Biochemist: The target is a DUF1292 domain-containing protein from Bacillales: MNETYRETSGLTEAFGPDLILEDERGHEEHYRVVTEMEIDQQHYAVLRLHGDPDEEAFLFRVVPDGDGFIVEDVEDDDEWERAAEVYRQIVCRH

The starting nanobody, numbered sequentially, is: QVQLVESGGSLVQPGGSLRLSCAASGRGVSLLAMGWFRQAPGKEREFVAAIRLSSGSTNYADSAKGRFTLSRDNTKNTVYLQMNSLKPDDTAVYYCAANWLIPKNWRPRLFDYWGQGTQVTVSS

Folding the sequences together gives this model.
Amino acid sequence: MNETYRETSGLTEAFGPDLILEDERGHEEHYRVVTEMEIDQQHYAVLRLHGDPDEEAFLFRVVPDGDGFIVEDVEDDDEWERAAEVYRQIVCRH
Amino acid sequence: QVQLVESGGSLVQPGGSLRLSCAASGRGVSLLAMGWFRQAPGKEREFVAAIRLSSGSTNYADSAKGRFTLSRDNTKNTVYLQMNSLKPDDTAVYYCAANWLIPKNWRPRLFDYWGQGTQVTVSS
């Protein structure tokens, strides 16, 4: 049974593919948007740390916040697994 | 496909040491995380240790801290679990696991690739 999803580009169009986010210590880290997707009206993005193509990739929920955005951890395991599965399908399609 | 092959499981006495290895091979997406889980008879598979392959950053279960050390080789295709001060409670099948995203937590369900397991028995 296929998940219903839509590949999107809202974050990239608004802010470009290169983002600066703060880590838990308050340090700025550079990320690149790899893929954006909408699943059941929820927005997700896979972000890769800027630099080496072998750099780490992370899945986040993205929520608009004024003229910017908030990235949120996906705390629920079922939600994370669903979003990661959609991302895998997108990667395999391309 | 990615294949994970564990080795190094054996019978050891309490207080002994053992080194497990897990080699990743095959074609597919680049692996970003690898780790070790274990399962004793009648129990659920539980997290032991994991490493983020790019950075080398490691995480350990409380039961492993101070006794187990996880490392990677230069090619990042093989990880090693050095287990010291082994106790009977460490007896289990040890599984290598890997993933192509950094998972939000180290629960088994968030890992996509698994080895067949290697038996570690600590006999008192």
């Amino acid at each position: 049974m296929n998940e219903t999803y839509r590949e999107t580009s809202g974050l990239t169009e608004a802010f470009g593919p290169d983002l600066i986010l703060e880590d838990e210590r308050g340090h700025e880290e550079h990320y690149r948007v790899v893929t954006e997707m909408e699943i059941d009206q929820q927005h997700y993005a896979v972000l890769r740390l800027h630099g080496d193509p072998d750099e780490e990739a992370f899945l986040f929920r993205v929520v608009p916040d004024g003229d910017g955005f908030i990235v949120e951890d996906v705390e629920d395991d079922d939600e994370w697994e669903r979003a990661a599965e959609v991302y895998r399908q997108i990667v395999c399609r391309h | 496909q990615v294949q994970l092959v564990e080795s190094g499981g054996s019978l050891v006495q309490p207080g002994g040491s053992l080194r497990l290895s897990c080699a990743a091979s095959g074609r597919g997406v680049s692996l970003l995380a690898m780790g070790w889980f274990r399962q004793a008879p009648g129990k659920e598979r539980e997290f032991v240790a994991a490493i983020r392959l790019s950075s080398g950053s490691t995480n350990y279960a409380d039961s492993a801290k101070g006794r187990f050390t996880l490392s990677r080789d230069n090619t990042k295709n093989t990880v090693y679990l050095q287990m010291n001060s082994l106790k009977p409670d460490d007896t289990a099948v040890y599984y290598c696991a890997a993933n192509w995203l950094i998972p939000k937590n180290w629960r088994p369900r968030l890992f996509d690739y698994w080895g067949q397991g290697t038996q570690v028995t600590v006999s008192s």

All structures here are models, and the binding outcomes drawn from them are predicted rather than measured.

What happens with N99R and L101I in the binder's CDR3?

Structural biologist: The calculation disfavors this mutant, so the parent sequence stays. N99 only grazes target W80, while L101 nestles among target A57, W80, A84 and Y87. A branched isoleucine or a long arginine may fit badly, but the mutant cannot be placed reliably enough to tell.

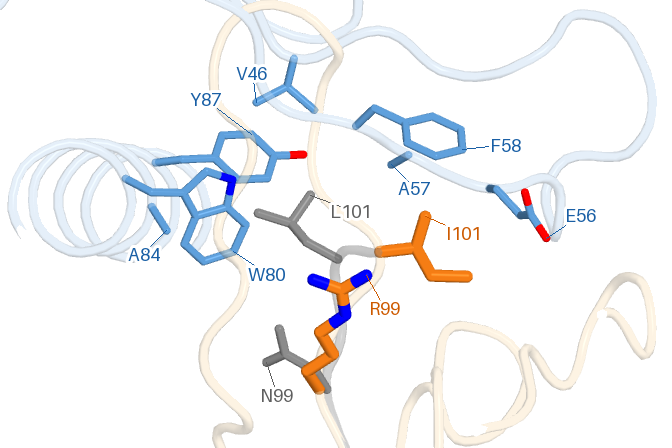
L101I and N99R laid onto the parent's pose near target A57, W80 and Y87, with old side chains gray, new ones orange and target residues blue. Throughout, dashed lines are the polar contacts of just the one model drawn; the text goes by what most predictions agree on, which may be fewer bonds.

Biochemist: And K104Y with D112A, also in CDR3?

Structural biologist: Computed binding goes up, making this the parent sequence. K104 forms salt bridges with target E75 and D77; the tyrosine instead lies along E75 through D77 and W80, hydrogen bonding to D77. Position 112 makes no lasting contact either way, though removing its negative charge could suit this acidic target.

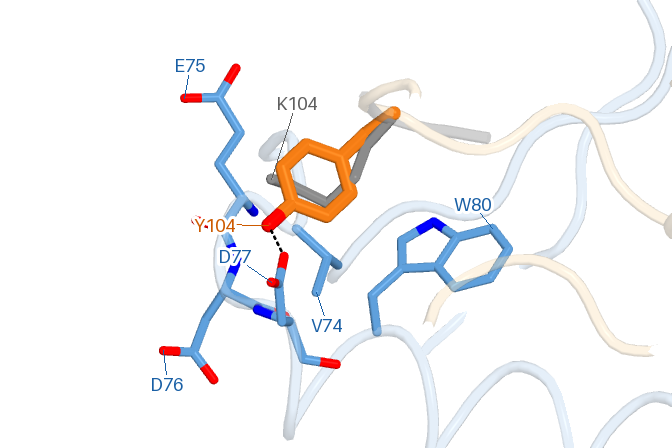
K104Y beside target E75, D77 and W80.

Biochemist: What about S54K in CDR2 with P103R in CDR3?

Structural biologist: They are predicted to impair binding severely and are dropped. Binder S54 hydrogen bonds to the backbone of target D54, and P103 rests on target W80. With no dependable model of the mutant complex, the cause is unclear.

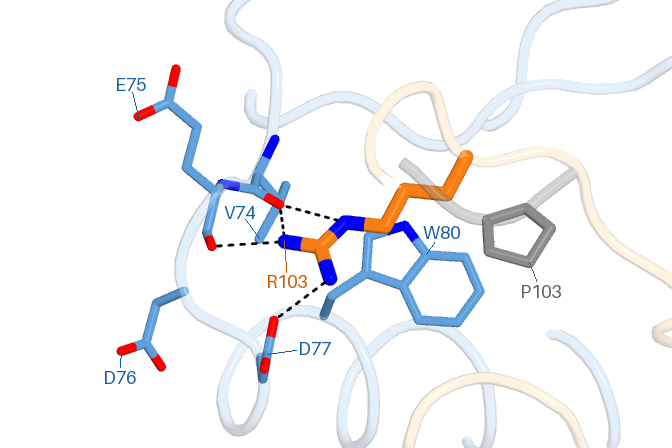
P103R near target E75, D77 and W80.

Biochemist: How do W100D and I102M fare in CDR3?

Structural biologist: They are strongly favored by the calculation, and both join the parent sequence. W100 lies against target Y87 and R88, whereas aspartate forms a salt bridge with R88, a positive spot on a largely acidic surface. M102 keeps the backbone hydrogen bond to target A57 and the contact with F58, and adds E56. Either change could contribute.

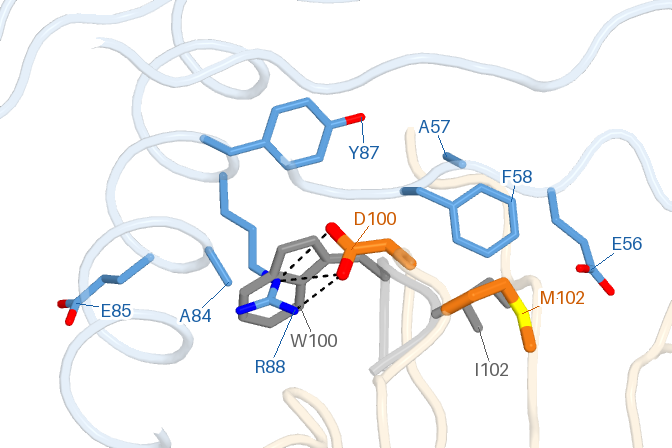
W100D and I102M with target E56, A57, F58, Y87 and R88.

Biochemist: Suppose we pair L32I in CDR1 with L110Y in CDR3?

Structural biologist: Computed binding goes down sharply, so neither is kept. L32 touches target E56 and A57, but the isoleucine hardly reaches A57. Y110 stays on target W80 and gains a hydrogen bond to D77, while binder Y104 loses its bonds to E75 and D77. The tyrosines may be competing.

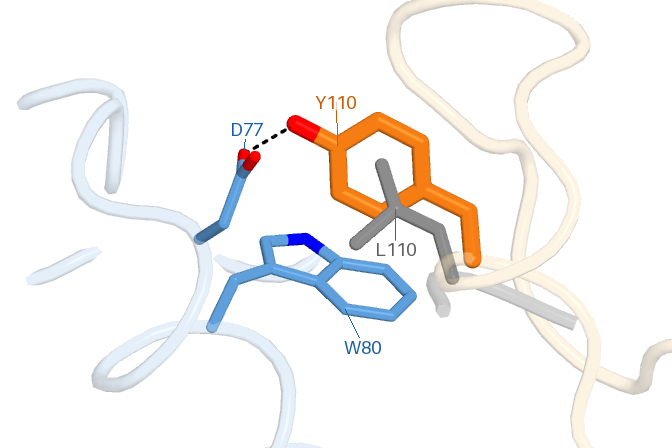
L110Y beside target D77 and W80.

Biochemist: What do S54K and P103R do on the current parent sequence?

Structural biologist: The pair is predicted to be very harmful and is set aside. K54 adds a salt bridge to target E55. Where proline skims target W80, R103 packs against it and bonds to D77 and the V74 and E75 backbone. But the binder shifts, and its R52 loses a salt bridge to target E56, so the local gains may come at the expense of overall fit.

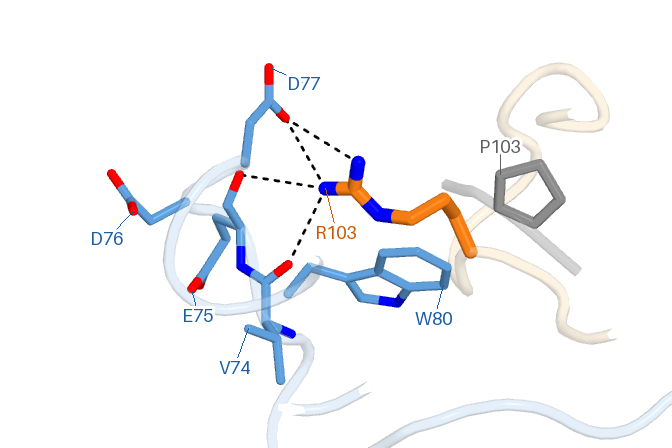
P103R among target V74, E75, D77 and W80.

Biochemist: And S54F with D100N?

Structural biologist: This mutant is strongly disfavored, leaving the parent sequence unchanged. Phenylalanine touches target D54, as serine does. The neutral N100 gives up the salt bridge to target R88 and leans on Y87, a plausible source of the loss.

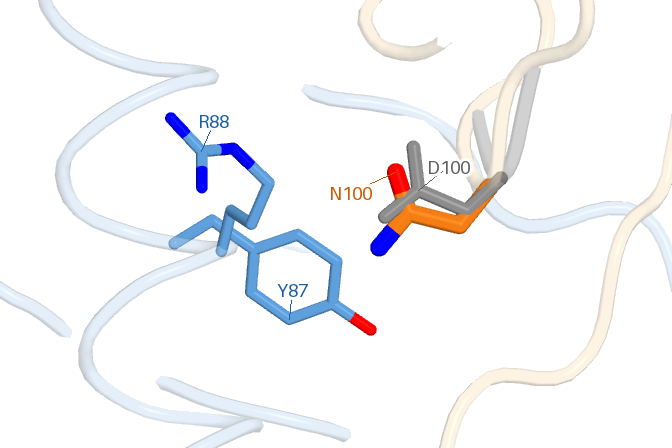
D100N near target Y87 and R88.

Biochemist: What of S54D together with Y113G in CDR3?

Structural biologist: They are predicted to be highly deleterious and are discarded. No trustworthy pose emerges. The new aspartate might repel target D54, which the serine touches. Y113 only brushes target R88, but glycine there could loosen the binder's loop.

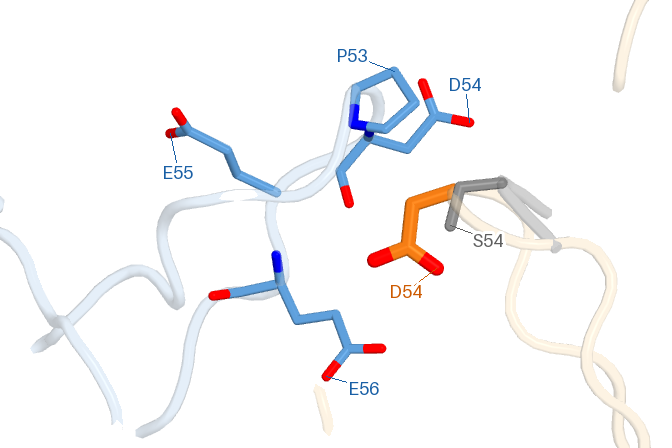
S54D by target D54, E55 and E56.

Biochemist: How about L101F and R109K in CDR3?

Structural biologist: Computed binding falls steeply, and the parent sequence stands. L101 fills a hydrophobic pocket of target V46, A57, W80, A84 and Y87, while R109 forms salt bridges with D78 and E81. Phenylalanine may be too bulky, or lysine less able to span those acids, but the mutant's placement is too uncertain to say.

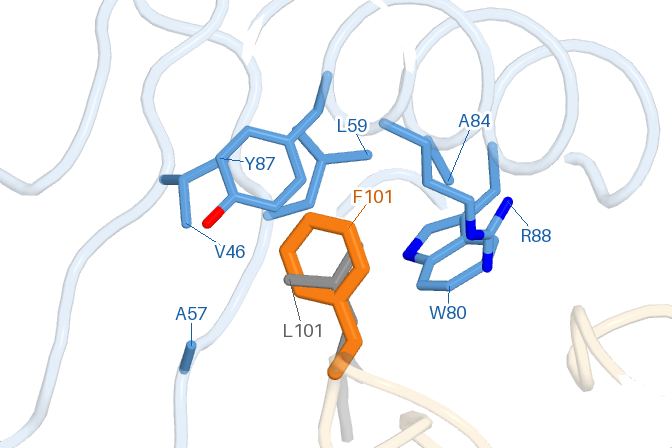
L101F among target V46, A57, W80, A84 and Y87.

Biochemist: And S54A with Y104I?

Structural biologist: These are predicted to impair binding and are not retained. Alanine preserves the contact with target D54. I104 touches only target E75, losing the tyrosine's hydrogen bonds and its packing on V74 and W80, which may explain the decline.

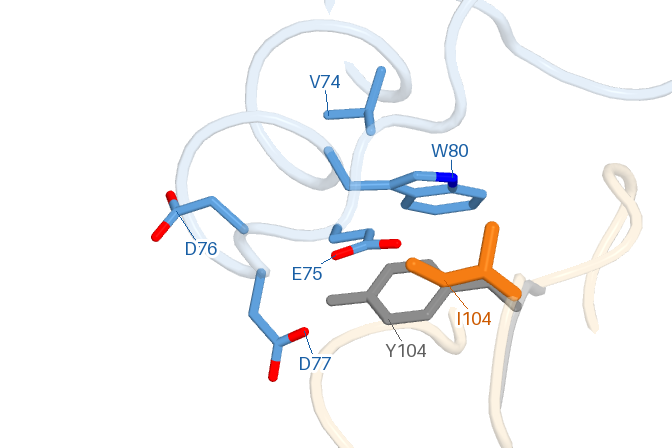
Y104I near target V74, E75, D77 and W80.

Biochemist: What does S54K do alone?

Structural biologist: It is predicted to be very harmful, so serine stays. The lysine still touches target D54 and adds a salt bridge to E55, so the contacts do not explain the result. This change could, however, account for the earlier losses alongside P103R.

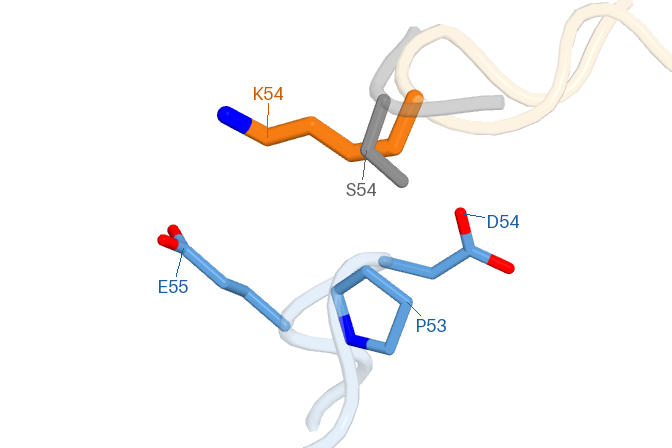
S54K beside target D54 and E55.

Biochemist: What about L32M with S55G in CDR2?

Structural biologist: The mutant is predicted to be neutral and is not adopted. Methionine covers target E56 and A57 as leucine does, and binder position 55 has no persistent contact before or after.

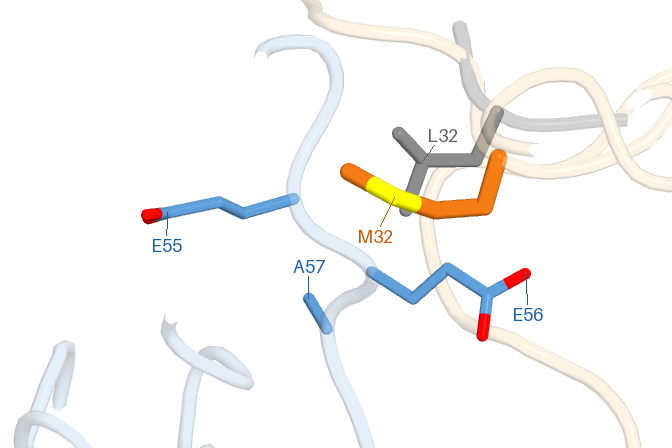
L32M beside target E56 and A57.

Biochemist: And L32I by itself?

Structural biologist: It is predicted to improve binding and enters the parent sequence. Isoleucine keeps target E56 but loses A57, while binder Y104 gains contact with target D76 and D77. The benefit may come from a subtle reseating. This suggests that the earlier paired loss involves L110Y, alone or in combination.

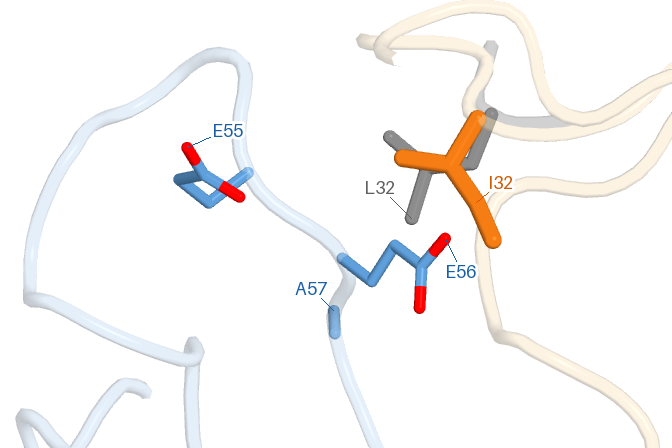
L32I near target E56 and A57.

Biochemist: What happens with P103R and L110Y together?

Structural biologist: They are predicted to be beneficial, and both are carried forward. Unlike proline, R103 packs firmly on target W80, forms a salt bridge with D77 and hydrogen bonds to the V74 and E75 backbone. Y110 keeps leucine's packing on D77 and W80 and adds a hydrogen bond to D77. Binder Y104 withdraws, while V29 in CDR1 reaches target Y87 and V91. Both changes appear in earlier losing mutants, so their setting seems to matter.

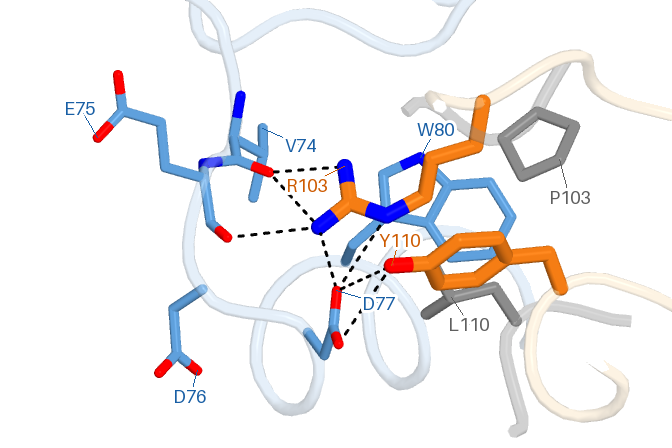
P103R and L110Y around target V74, E75, D77 and W80.

Biochemist: How do I32V and D100T compare with that?

Structural biologist: The calculation strongly disfavors them, and neither is kept. The shorter valine lets go of target E56 and A57, which I32 touches in this parent. Threonine still meets target R88 but cannot form a salt bridge. Either loss could matter.

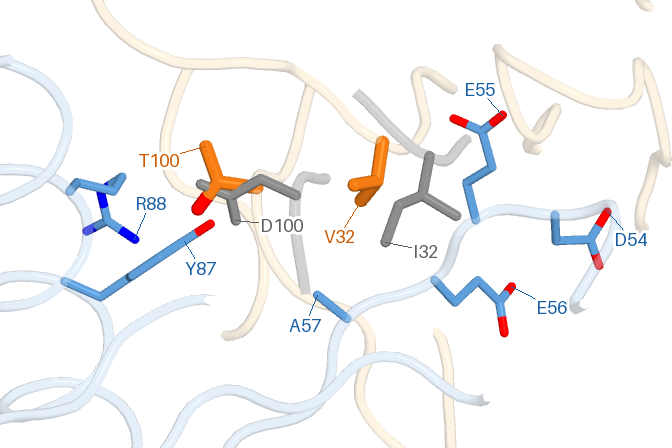
I32V and D100T with target E56, A57 and R88.

Biochemist: And R103L with Y104H?

Structural biologist: Computed binding drops a long way, so the parent sequence holds. The mutant has no reliable pose. Leucine cannot supply R103's polar bonds to target V74, E75 and D77, and Y104 by now only skims the target, so I suspect R103L more.

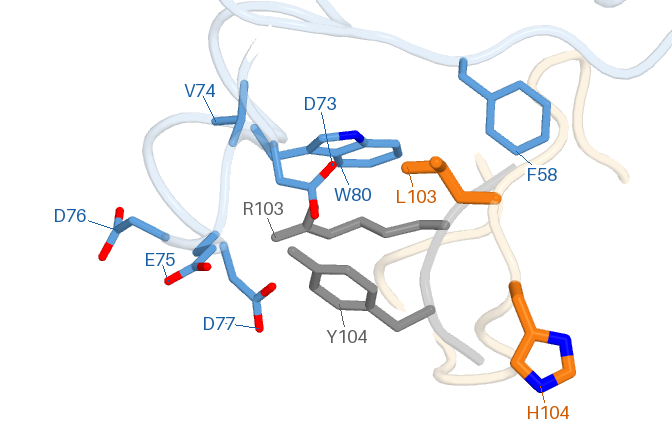
R103L and Y104H laid onto the parent's pose near target V74, E75, D77 and W80.

Biochemist: What about D100E alone?

Structural biologist: It is predicted to be highly deleterious, so aspartate remains. Glutamate keeps the salt bridge to target R88 but no longer packs against it, and binder I32 loses target E56. The extra methylene may disturb the spacing, suggesting that charge alone is not enough.

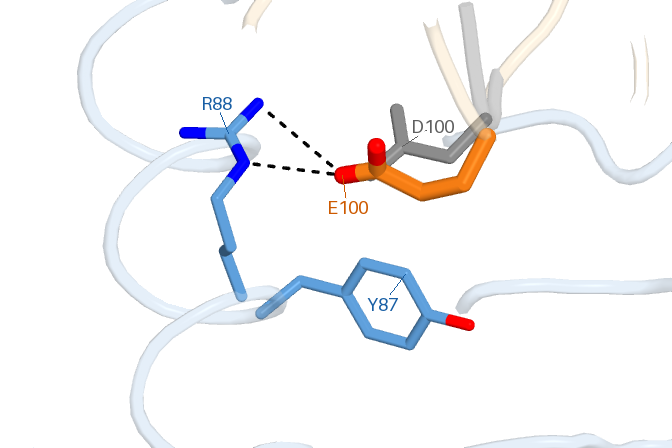
D100E beside target Y87 and R88.

Biochemist: And I32L with A112E?

Structural biologist: They are predicted to impair binding greatly and are left out. Leucine holds target E56 but loses A57. E112 keeps alanine's contact with target R88 and adds a salt bridge, though it may crowd binder D100, which pairs with the same arginine. Their separate effects are unresolved.

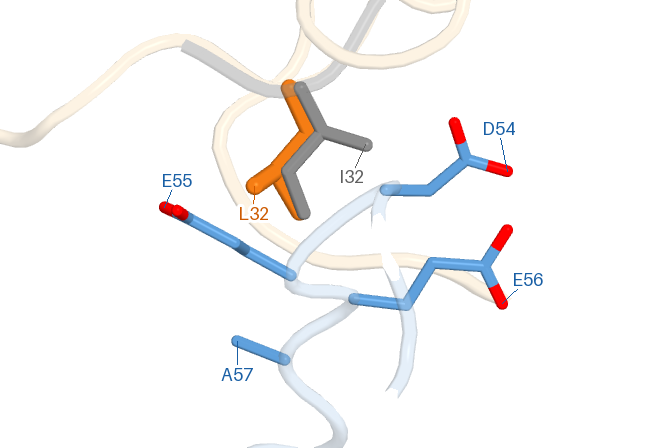
I32L near target E56 and A57.

Biochemist: What do R109H and A112P do?

Structural biologist: Computed binding goes down heavily, and the parent sequence is unchanged. R109 forms salt bridges with target D77, D78 and E81; the shorter, mostly neutral histidine replaces these with a hydrogen bond to E81. Proline touches target R88 as alanine does, but could strain the loop.

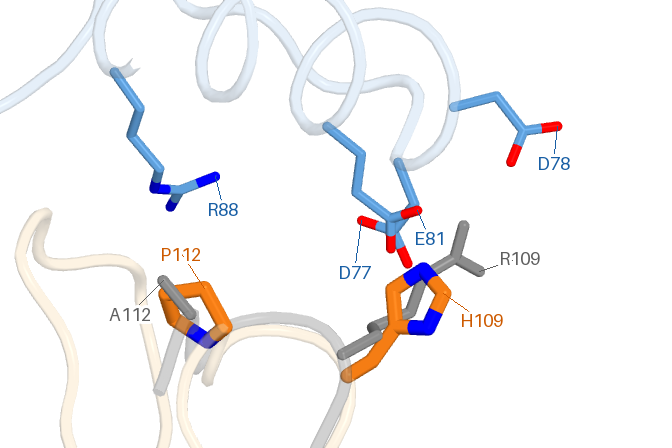
R109H and A112P with target D77, D78, E81 and R88.

Biochemist: Which design comes out best overall?

Structural biologist: The one carrying L32I, W100D, I102M, P103R, K104Y, L110Y and D112A. It has a confidently modeled interface and is predicted to bind far better than the start: QVQLVESGGSLVQPGGSLRLSCAASGRGVSLIAMGWFRQAPGKEREFVAAIRLSSGSTNYADSAKGRFTLSRDNTKNTVYLQMNSLKPDDTAVYYCAANDLMRYNWRPRYFAYWGQGTQVTVSS

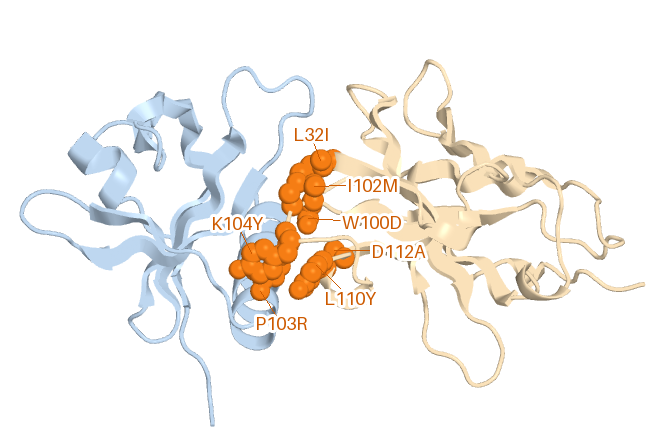
The final complex, with the target pale blue, the binder pale orange and side chains that differ from the start as orange spheres.

Biochemist: So what does this target want from a binder?

Structural biologist: The predictions favor a CDR3 with a hydrophobic center and well-placed charges around it. Binder L101 fills the pocket by target W80 and Y87, and M102 lies on F58 while bonding to the A57 backbone. Arginines at 103, 107 and 109, with Y110, engage the acidic patch of target D77, D78 and E81. Position 100 favors a short acid facing target R88, with a small alanine nearby at 112. Outside CDR3, binder I32 covers target E56 and A57, V29 meets Y87 and V91, and R52 pairs with D54 and E56.

The clearest things to avoid are lysine at binder position 54 and glutamate at 100, each disfavored alone despite making a salt bridge. Paired changes also argue, less directly, against reshaping L101 or removing the charge at 100, 103 or 109.